Q: One glutamate in a loop of the target, a DUF4440 domain-containing protein from Pseudomonas, faces all sorts of side chains from an antibody Fv. Here are the two partners.

Target: MELSDHLLMLERQLQQAEVRADRQLLDALLADDFLEFGASGGRWNKAQVLQSLPQQDFIERSISEFSLQPLAADLAQVTYLCHNAAAGGRAAGSAWRSSLWRCREGRWQMLFHQGTPRPGA

Starting Fv: VH: QVQLVQSGAEVKKPGSSVKVSCKASGYTFSVYQISWVRQAPGQGLEYLGYIIPGVGEINYNEKFKGRVTITADKSTSTAYMELSSLRSEDTAVYYCARSNDPSSSDNAFGVWGQGTMVTVSS VL: DVVMTQSPLSLPVTLGQPASISCRSSQSLLLDNGKASLNWFQQRPGQSPRRLIYKGSNRDSGVPDRFSGSGSGTDFTLKISRVEAEDVGVYYCMQRFQLPYTFGQGTKLEIK

Modelled complex:
């Protein structure tokens, strides 16, 4: 299995309602030292994400322009364009995303995630 | 109580396929890693691959070069391992084993099924 | 692949005496947190394997304290302080530092 396909699948899983609502599945996919700079400007560690993410309203997302850069045998950077569907009173939007993934004990986990919102029209 | 109950023994001809089931009970199936290991008669243990059912994360030992397929059915809490193009050297007891907890800190083979004997003979 | 080498492969022991099983890896198994990605398993005759030790030195729940694991980097030891009749079986070390996970050849412990 190519690493690019594997990490794309994991990124898509983190966007699924079932995974985002389940603290144990999130725990399995996020490194213990996880850090996120969210697209809205927030800074989140793993404990904060596990507590807050299941409480948030779900937003349907999709990925385009996925790219993988291997940095070491156990470390990879991915980048992509994330599209958020319009929902309720919230307009559709997009953000550039960057993640670092680290392999430990045969398991890939997200170590870092950052979103950079794209300006609207 | 946590249990992994595997399907019964099988006798197969070379070139055929076998699919071994591992039915889980007593825990939340989707969140724990299930690994497959085999043991040829009088020999040691050999890793085949794993699945995390709720995420769909799968790994295969490349030694088997696409002969192994691991799947899970969340509705029945059952993991499957299929080995194709069977050879006599695939004769072994096949085990499923569950991780000890869903976190990465202790995901080793903490709970084992009873094993399934697969015999490949002409 | 990480090669795991156990010695001895056969270990006859007198009841009540200590036993020691060695496991060597072809590369370091040391994690960033100072623990080793090494497990020990016991397989009694006719049974499935049972985990004894994880992360190099942590005893699994229900494992008697006469079992202990030690070592670092590439060299690991499983010790049984006083062998009992129920300890007969084959012992395996396993690394899960990287895929594919690999096992040692096994050490058969027998009462002489």
């Amino acid at each position: 299995m190519e690493l690019s396909d594997h990490l794309l699948m994991l990124e898509r899983q983190l966007q699924q309602a079932e995974v985002r609502a389940d603290r144990q599945l999130l725990d399995a996919l996020l490194a213990d030292d996880f850090l996120e700079f969210g697209a809205s400007g927030g800074r989140w560690n793993k404990a904060q994400v596990l507590q807050s993410l299941p409480q948030q309203d779900f937003i349907e997302r999709s990925i385009s322009e996925f790219s993988l850069q291997p940095l070491a045998a156990d470390l990879a950077q991915v980048t992509y364009l994330c599209h958020n569907a319009a929902a309720g009173g919230r307009a559709a939007g997009s953000a550039w995303r960057s993640s670092l993934w680290r392999c430990r004990e045969g398991r890939w986990q997200m170590l870092f995630h950052q979103g950079t919102p794209r300006p609207g029209a | 109580q946590v249990q992994l109950v595997q399907s019964g023994a099988e006798v197969k001809k070379p070139g055929s396929s076998v699919k071994v089931s591992c039915k889980a009970s007593g825990y939340t199936f989707s969140v724990y890693q299930i690994s497959w290991v085999r043991q040829a008669p009088g020999q040691g243990l050999e890793y085949l691959g794993y699945i995390i059912p709720g995420v769909g994360e799968i790994n295969y030992n490349e030694k088997f070069k696409g002969r192994v397929t691991i799947t899970a059915d969340k509705s029945t809490s059952t993991a499957y391992m299929e080995l194709s193009s069977l050879r006599s050297e695939d004769t072994a007891v096949y085990y499923c084993a569950r991780s000890n907890d869903p976190s990465s800190s202790d995901n080793a083979f903490g709970v084992w099924g009873q094993g399934t004997m697969v015999t490949v003979s002409s | 692949d990480v090669v795991m080498t156990q010695s001895p492969l056969s270990l006859p022991v007198t009841l009540g005496q200590p036993a020691s099983i060695s496991c060597r890896s072809s590369q370091s198994l040391l994690l960033d947190n100072g623990k080793a990605s090494l497990n020990w398993f016991q397989q009694r005759p006719g049974q499935s394997p049972r985990r004894l030790i994880y992360k190099g030195s942590n005893r699994d729940s229900g494992v008697p304290d006469r079992f202990s694991g030690s070592g670092s980097g590439t060299d690991f030891t499983l010790k049984i302080s006083r062998v009992e009749a129920e300890d007969v079986g084959v012992y395996y070390c396993m690394q899960r530092f990287q895929l594919p996970y690999t096992f040692g050849q096994g050490t058969k412990l027998e009462i002489k």

How do they meet?

A: Every structure and binding outcome here is computed, not measured. Numbering runs sequentially along each chain, with HC and LC marking the antibody's heavy and light chains. That glutamate is target E105, contacted by LC L31, S37, R96, F97 and Y101. The HC covers target R107 and helical residues including Q13, Q24, L25 and L29. Each design is compared with the parent, the best sequence so far.

Q: What comes of HC V31L with LC R96S?

A: Predicted affinity is far lower. In the parent, HC V31 in CDR-H1 rests against target Q24 and L25, and LC R96 in CDR-L3 forms a salt bridge with target E105. The variant has no reliable modelled arrangement. Lost charge or added bulk could be responsible, and the pair cannot separate them.

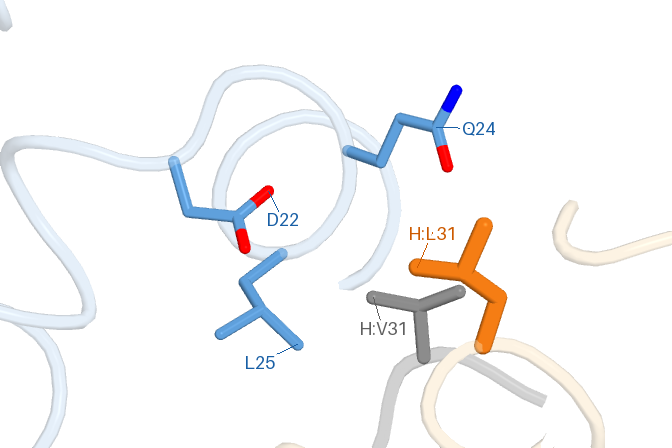
HC V31L near target D22, Q24 and L25, with the old side chain gray, the new one orange and target residues blue. These views use one predicted model apiece and draw its polar contacts as dashes; the text counts only contacts that most of the models share.

Q: And LC F97L, in CDR-L3?

A: It is predicted to bind much worse. LC F97 hydrogen-bonds to target E105 backbone to backbone, which leucine could also do, so that contact does not explain the result. The ring may help shape the loop, but the variant's placement is too uncertain to tell.

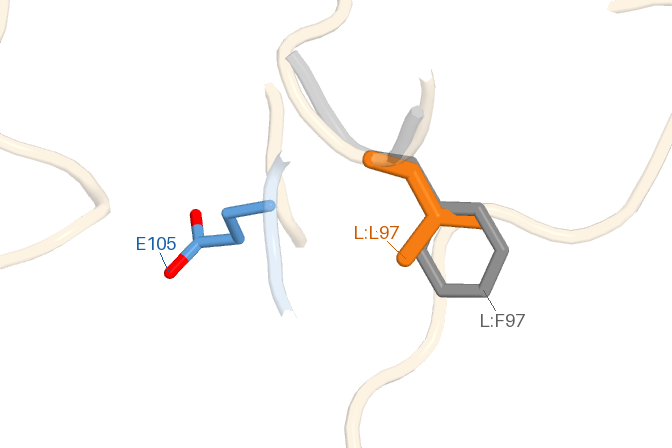
LC F97L laid onto the parent's pose, beside target E105.

Q: What about LC R96V together with LC F97R?

A: This design underperforms badly in silico and yields no trustworthy pose. Valine cannot keep the salt bridge to target E105, and an arginine one position along, replacing the phenylalanine that bonds to that residue's backbone, apparently does not compensate. Either substitution could be harmful.

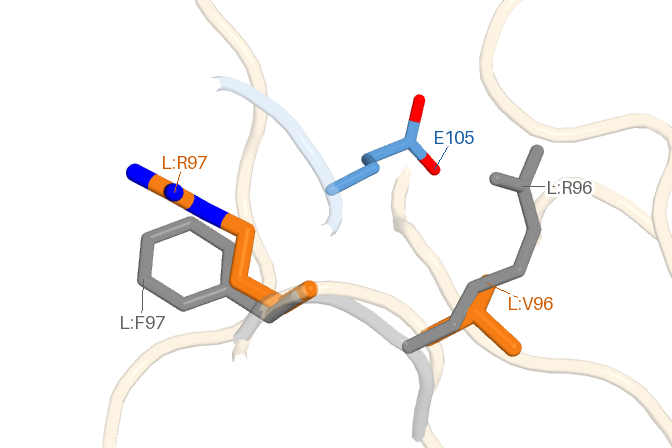
LC R96V and F97R superimposed on the parent's pose, with target E105.

Q: How does HC V31A fare?

A: It is predicted to bind better, and becomes the parent. Alanine keeps the contact with target Q24 and gives up L25. Elsewhere, the HC P102 backbone gains a hydrogen bond to target R107, while HC E57 loses its salt bridge to R107 and its contact with target L10. A smaller side chain may let the HC settle differently against the helix.

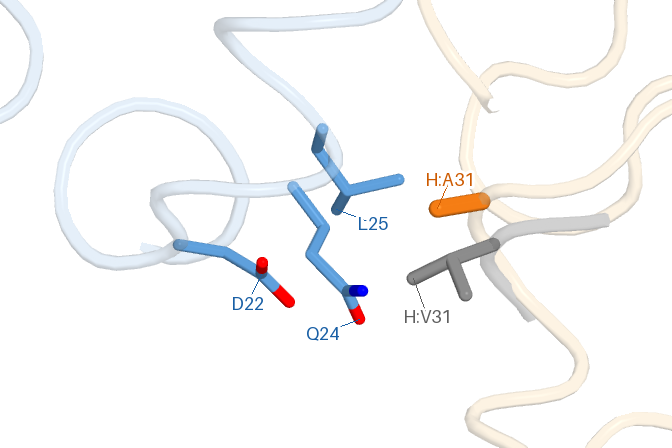
HC V31A with target D22, Q24 and L25.

Q: What does HC I52Q do in CDR-H2?

A: Predicted affinity is much lower. Isoleucine lies against target R107, whereas the glutamine variant cannot be placed with confidence. Arginine has a hydrocarbon stem beneath its charged tip, and a polar amide may suit these surroundings less well than a nonpolar side chain.

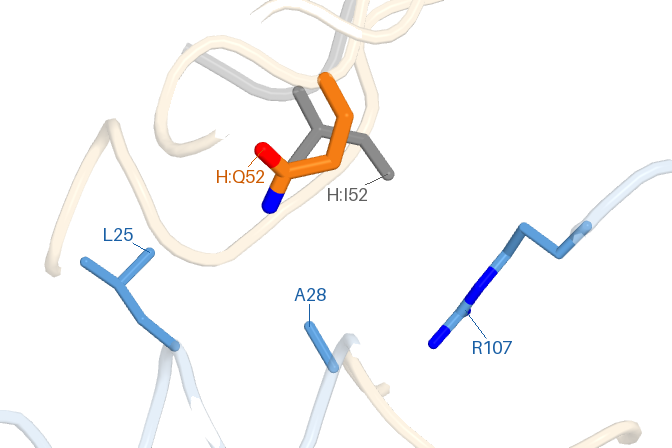
HC I52Q among target L25, A28 and R107.

Q: And LC Y101F?

A: It underperforms the parent by a wide margin in silico. This CDR-L3 tyrosine hydrogen-bonds to the backbone of target E105. No dependable pose emerges for the variant, but phenylalanine lacks only the hydroxyl, so losing that bond is the likely cause.

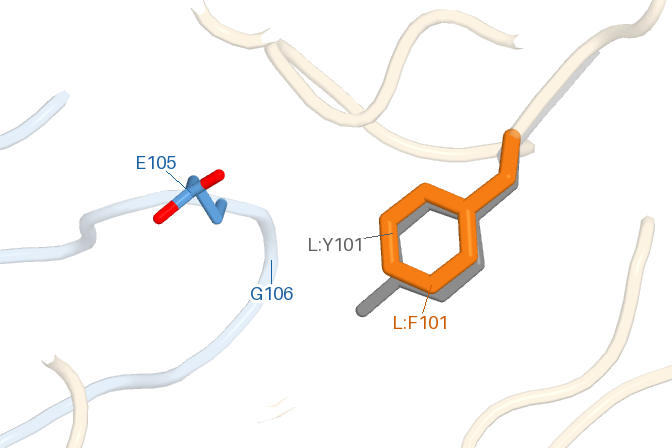
LC Y101F beside target E105 and G106.

Q: What happens with HC A108L plus LC R96K?

A: Predicted affinity is about the same, so the parent stays. Lysine preserves the salt bridge to target E105, suggesting that another positive side chain can serve. HC A108 in CDR-H3 has no consistent target contact, and leucine only grazes E105. HC D106 also comes close to that glutamate, an unfavorable pairing of charges, so small effects may cancel.

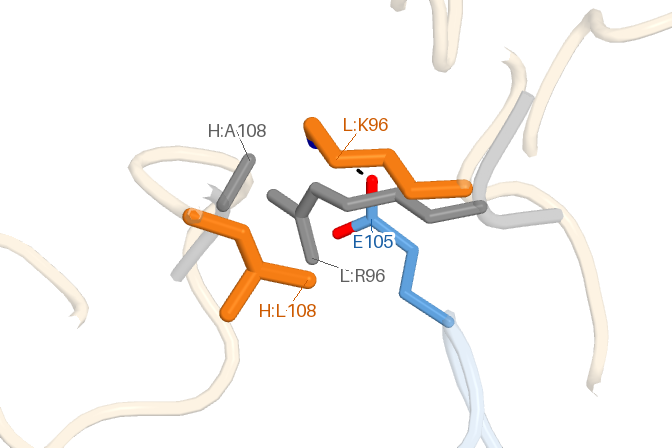
LC R96K and HC A108L around target E105.

Q: What about HC D101P, also in CDR-H3?

A: This design outperforms the parent in silico and replaces it, with HC V31A retained. The aspartate sits near target D27, negative against negative. Proline removes that charge while making no stable contact here. HC E57 regains its salt bridge to target R107, although hydrogen bonds from HC Q33 and P102 to R107, and from HC Y50 to target G106, disappear. Relief of repulsion is a plausible reason, perhaps helped by a stiffer loop.

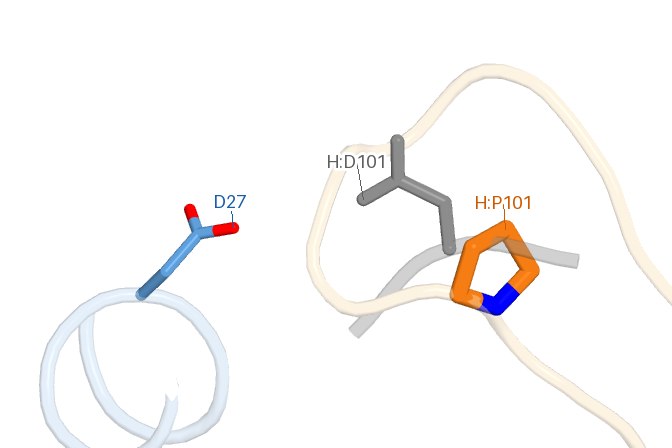
HC D101P near target D27.

Q: How does HC V55A compare?

A: It is predicted to bind far worse. This CDR-H2 valine nestles against target Q13 and L29, and with alanine the model finds no convincing complex. A lone methyl group probably covers too little of this partly hydrophobic patch.

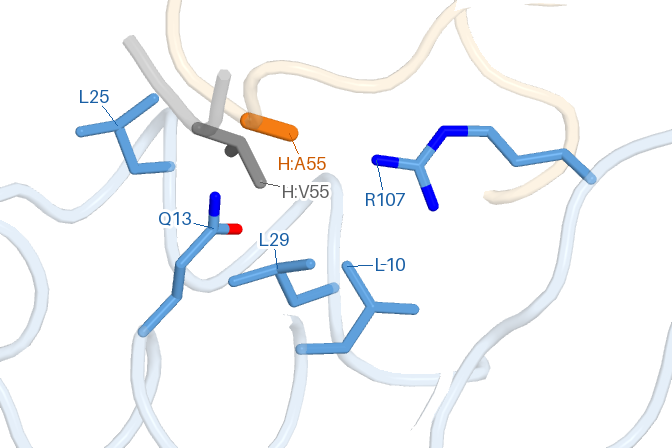
HC V55A facing target L10, Q13, L25, L29 and R107.

Q: Suppose HC E57D is combined with LC Y101F?

A: Predicted affinity is sharply lower. HC E57 in CDR-H2 touches target H6 and pairs with R107; the shorter aspartate touches and hydrogen-bonds to H6 but lacks the salt bridge. LC F101 leans on target E105 without tyrosine's hydrogen bond. New links from HC Y50 to target G106 and HC K74 to target E18 do not compensate. Since LC Y101F alone does badly in an earlier parent, the aspartate's share is unclear.

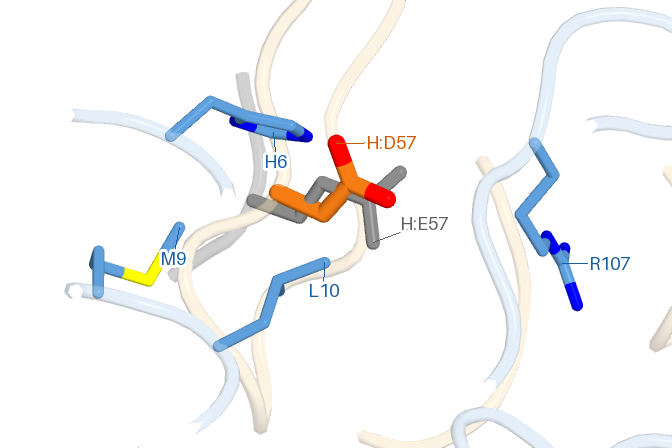
HC E57D with target H6, M9, L10 and R107.

Q: And HC Q33W, in CDR-H1?

A: It performs about level with the parent in silico and is not kept. Glutamine only brushes target R107, while tryptophan lies against both G106 and R107. The HC P101 backbone gains a hydrogen bond to R107, and HC E57 gains one to target H6, plus contact with M9. However, R107 loses its packing with HC I52 and its salt bridge with HC E57, which looks like an even trade.

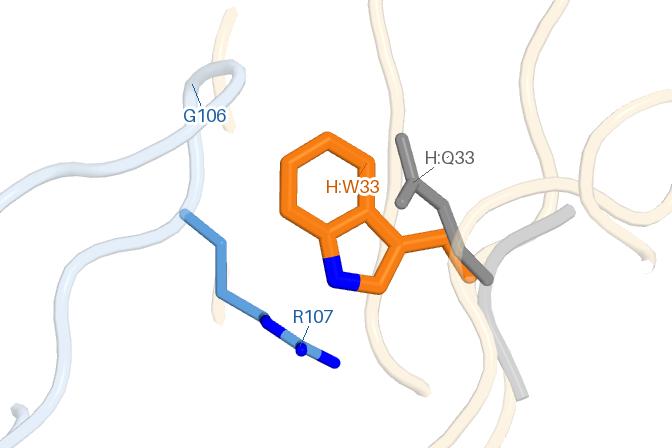
HC Q33W beside target G106 and R107.

Q: What of HC Q33N with HC V55H?

A: The pair is predicted to bind much worse, and its pose is unresolved. Asparagine shortens a side chain that scarcely reaches target R107, and histidine puts a polar ring where valine meets target Q13 and L29. The latter seems the likelier problem, but neither is isolated.

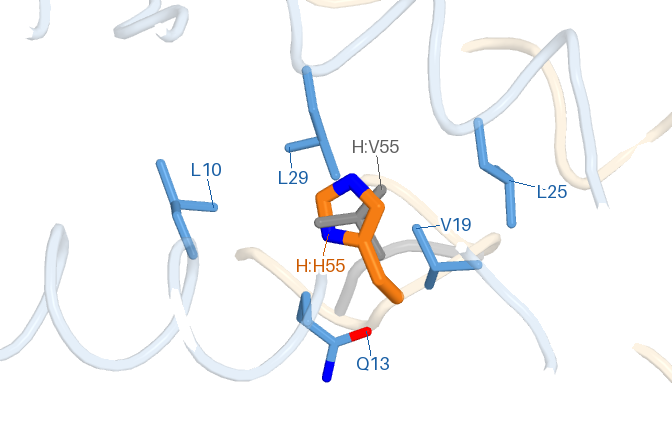
HC V55H laid onto the parent's pose, among target L10, Q13, V19, L25 and L29.

Q: How about LC L31Y with LC R96L?

A: It falls far below the parent in predicted affinity. In CDR-L1, tyrosine keeps leucine's contact with target E105, hydrogen-bonds to its backbone and reaches target R104. LC L96 touches E105 but cannot form the salt bridge. HC S103 gains a hydrogen bond to target D32, and packing against E105 is gained by LC Y101 and lost by LC S37. The added contacts may not repay taking a positive partner from the glutamate, though the tyrosine could also contribute.

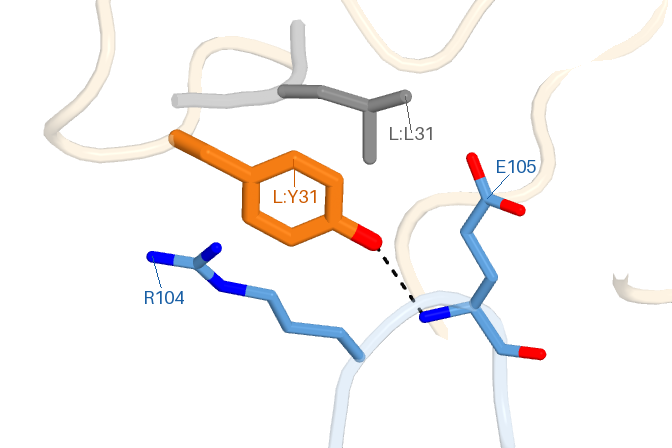
LC L31Y next to target R104 and E105.

Q: And HC I52L with HC V55L?

A: This design is predicted to bind better and becomes the parent. HC L55 keeps valine's contacts with target Q13 and L29, extends to V19 and L25, and adds a backbone hydrogen bond to Q13. HC L52 only skims target A28 and R107, where isoleucine lies against R107, and HC Q33 now packs against that arginine. Fuller coverage of the hydrophobic patch is a reasonable explanation, but the credit belongs to the pair.

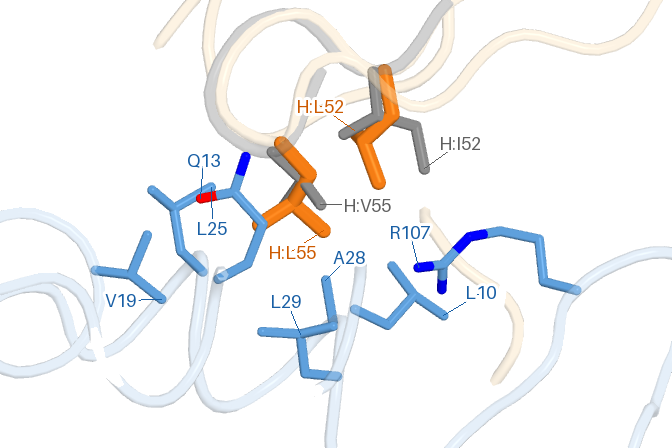
HC I52L and V55L with target L10, Q13, V19, L25, A28, L29 and R107.

Q: Which design is best overall?

A: That one, carrying HC V31A, I52L, V55L and D101P with the LC unchanged. Its predicted affinity is far higher than the start's, and its interface is modelled with confidence.

Final Fv: VH: QVQLVQSGAEVKKPGSSVKVSCKASGYTFSAYQISWVRQAPGQGLEYLGYILPGLGEINYNEKFKGRVTITADKSTSTAYMELSSLRSEDTAVYYCARSNPPSSSDNAFGVWGQGTMVTVSS VL: DVVMTQSPLSLPVTLGQPASISCRSSQSLLLDNGKASLNWFQQRPGQSPRRLIYKGSNRDSGVPDRFSGSGSGTDFTLKISRVEAEDVGVYYCMQRFQLPYTFGQGTKLEIK

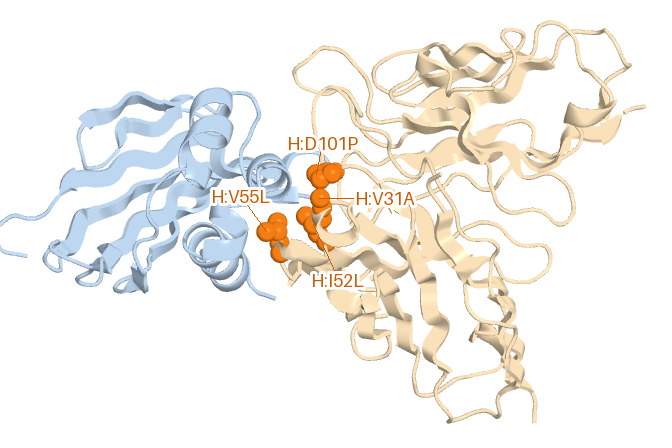
The whole final complex, with the target pale blue, the binder pale orange and side chains that differ from the start as orange spheres.

Q: So what does this target want from a binder?

A: Around target E105, the predictions favor keeping the hydroxyl of LC Y101 and the ring of LC F97. LC S37 supplies another hydrogen bond, and LC D32 pairs with target R104. Arginine or lysine at LC 96 seems preferable, although its charge is only ever removed alongside another substitution, and its salt bridge is not among the final model's contacts.

On the HC, they favor a small residue at 31 and aliphatic ones at 52 and 55, best as two leucines, with 55 reaching target V19, L25 and L29. Proline is preferred to aspartate at HC 101, near target D27, and HC E57 offers target R107 a salt bridge. They argue against glutamine at HC 52, shrinking HC 55, and trading the polar partners of target E105 for extra packing.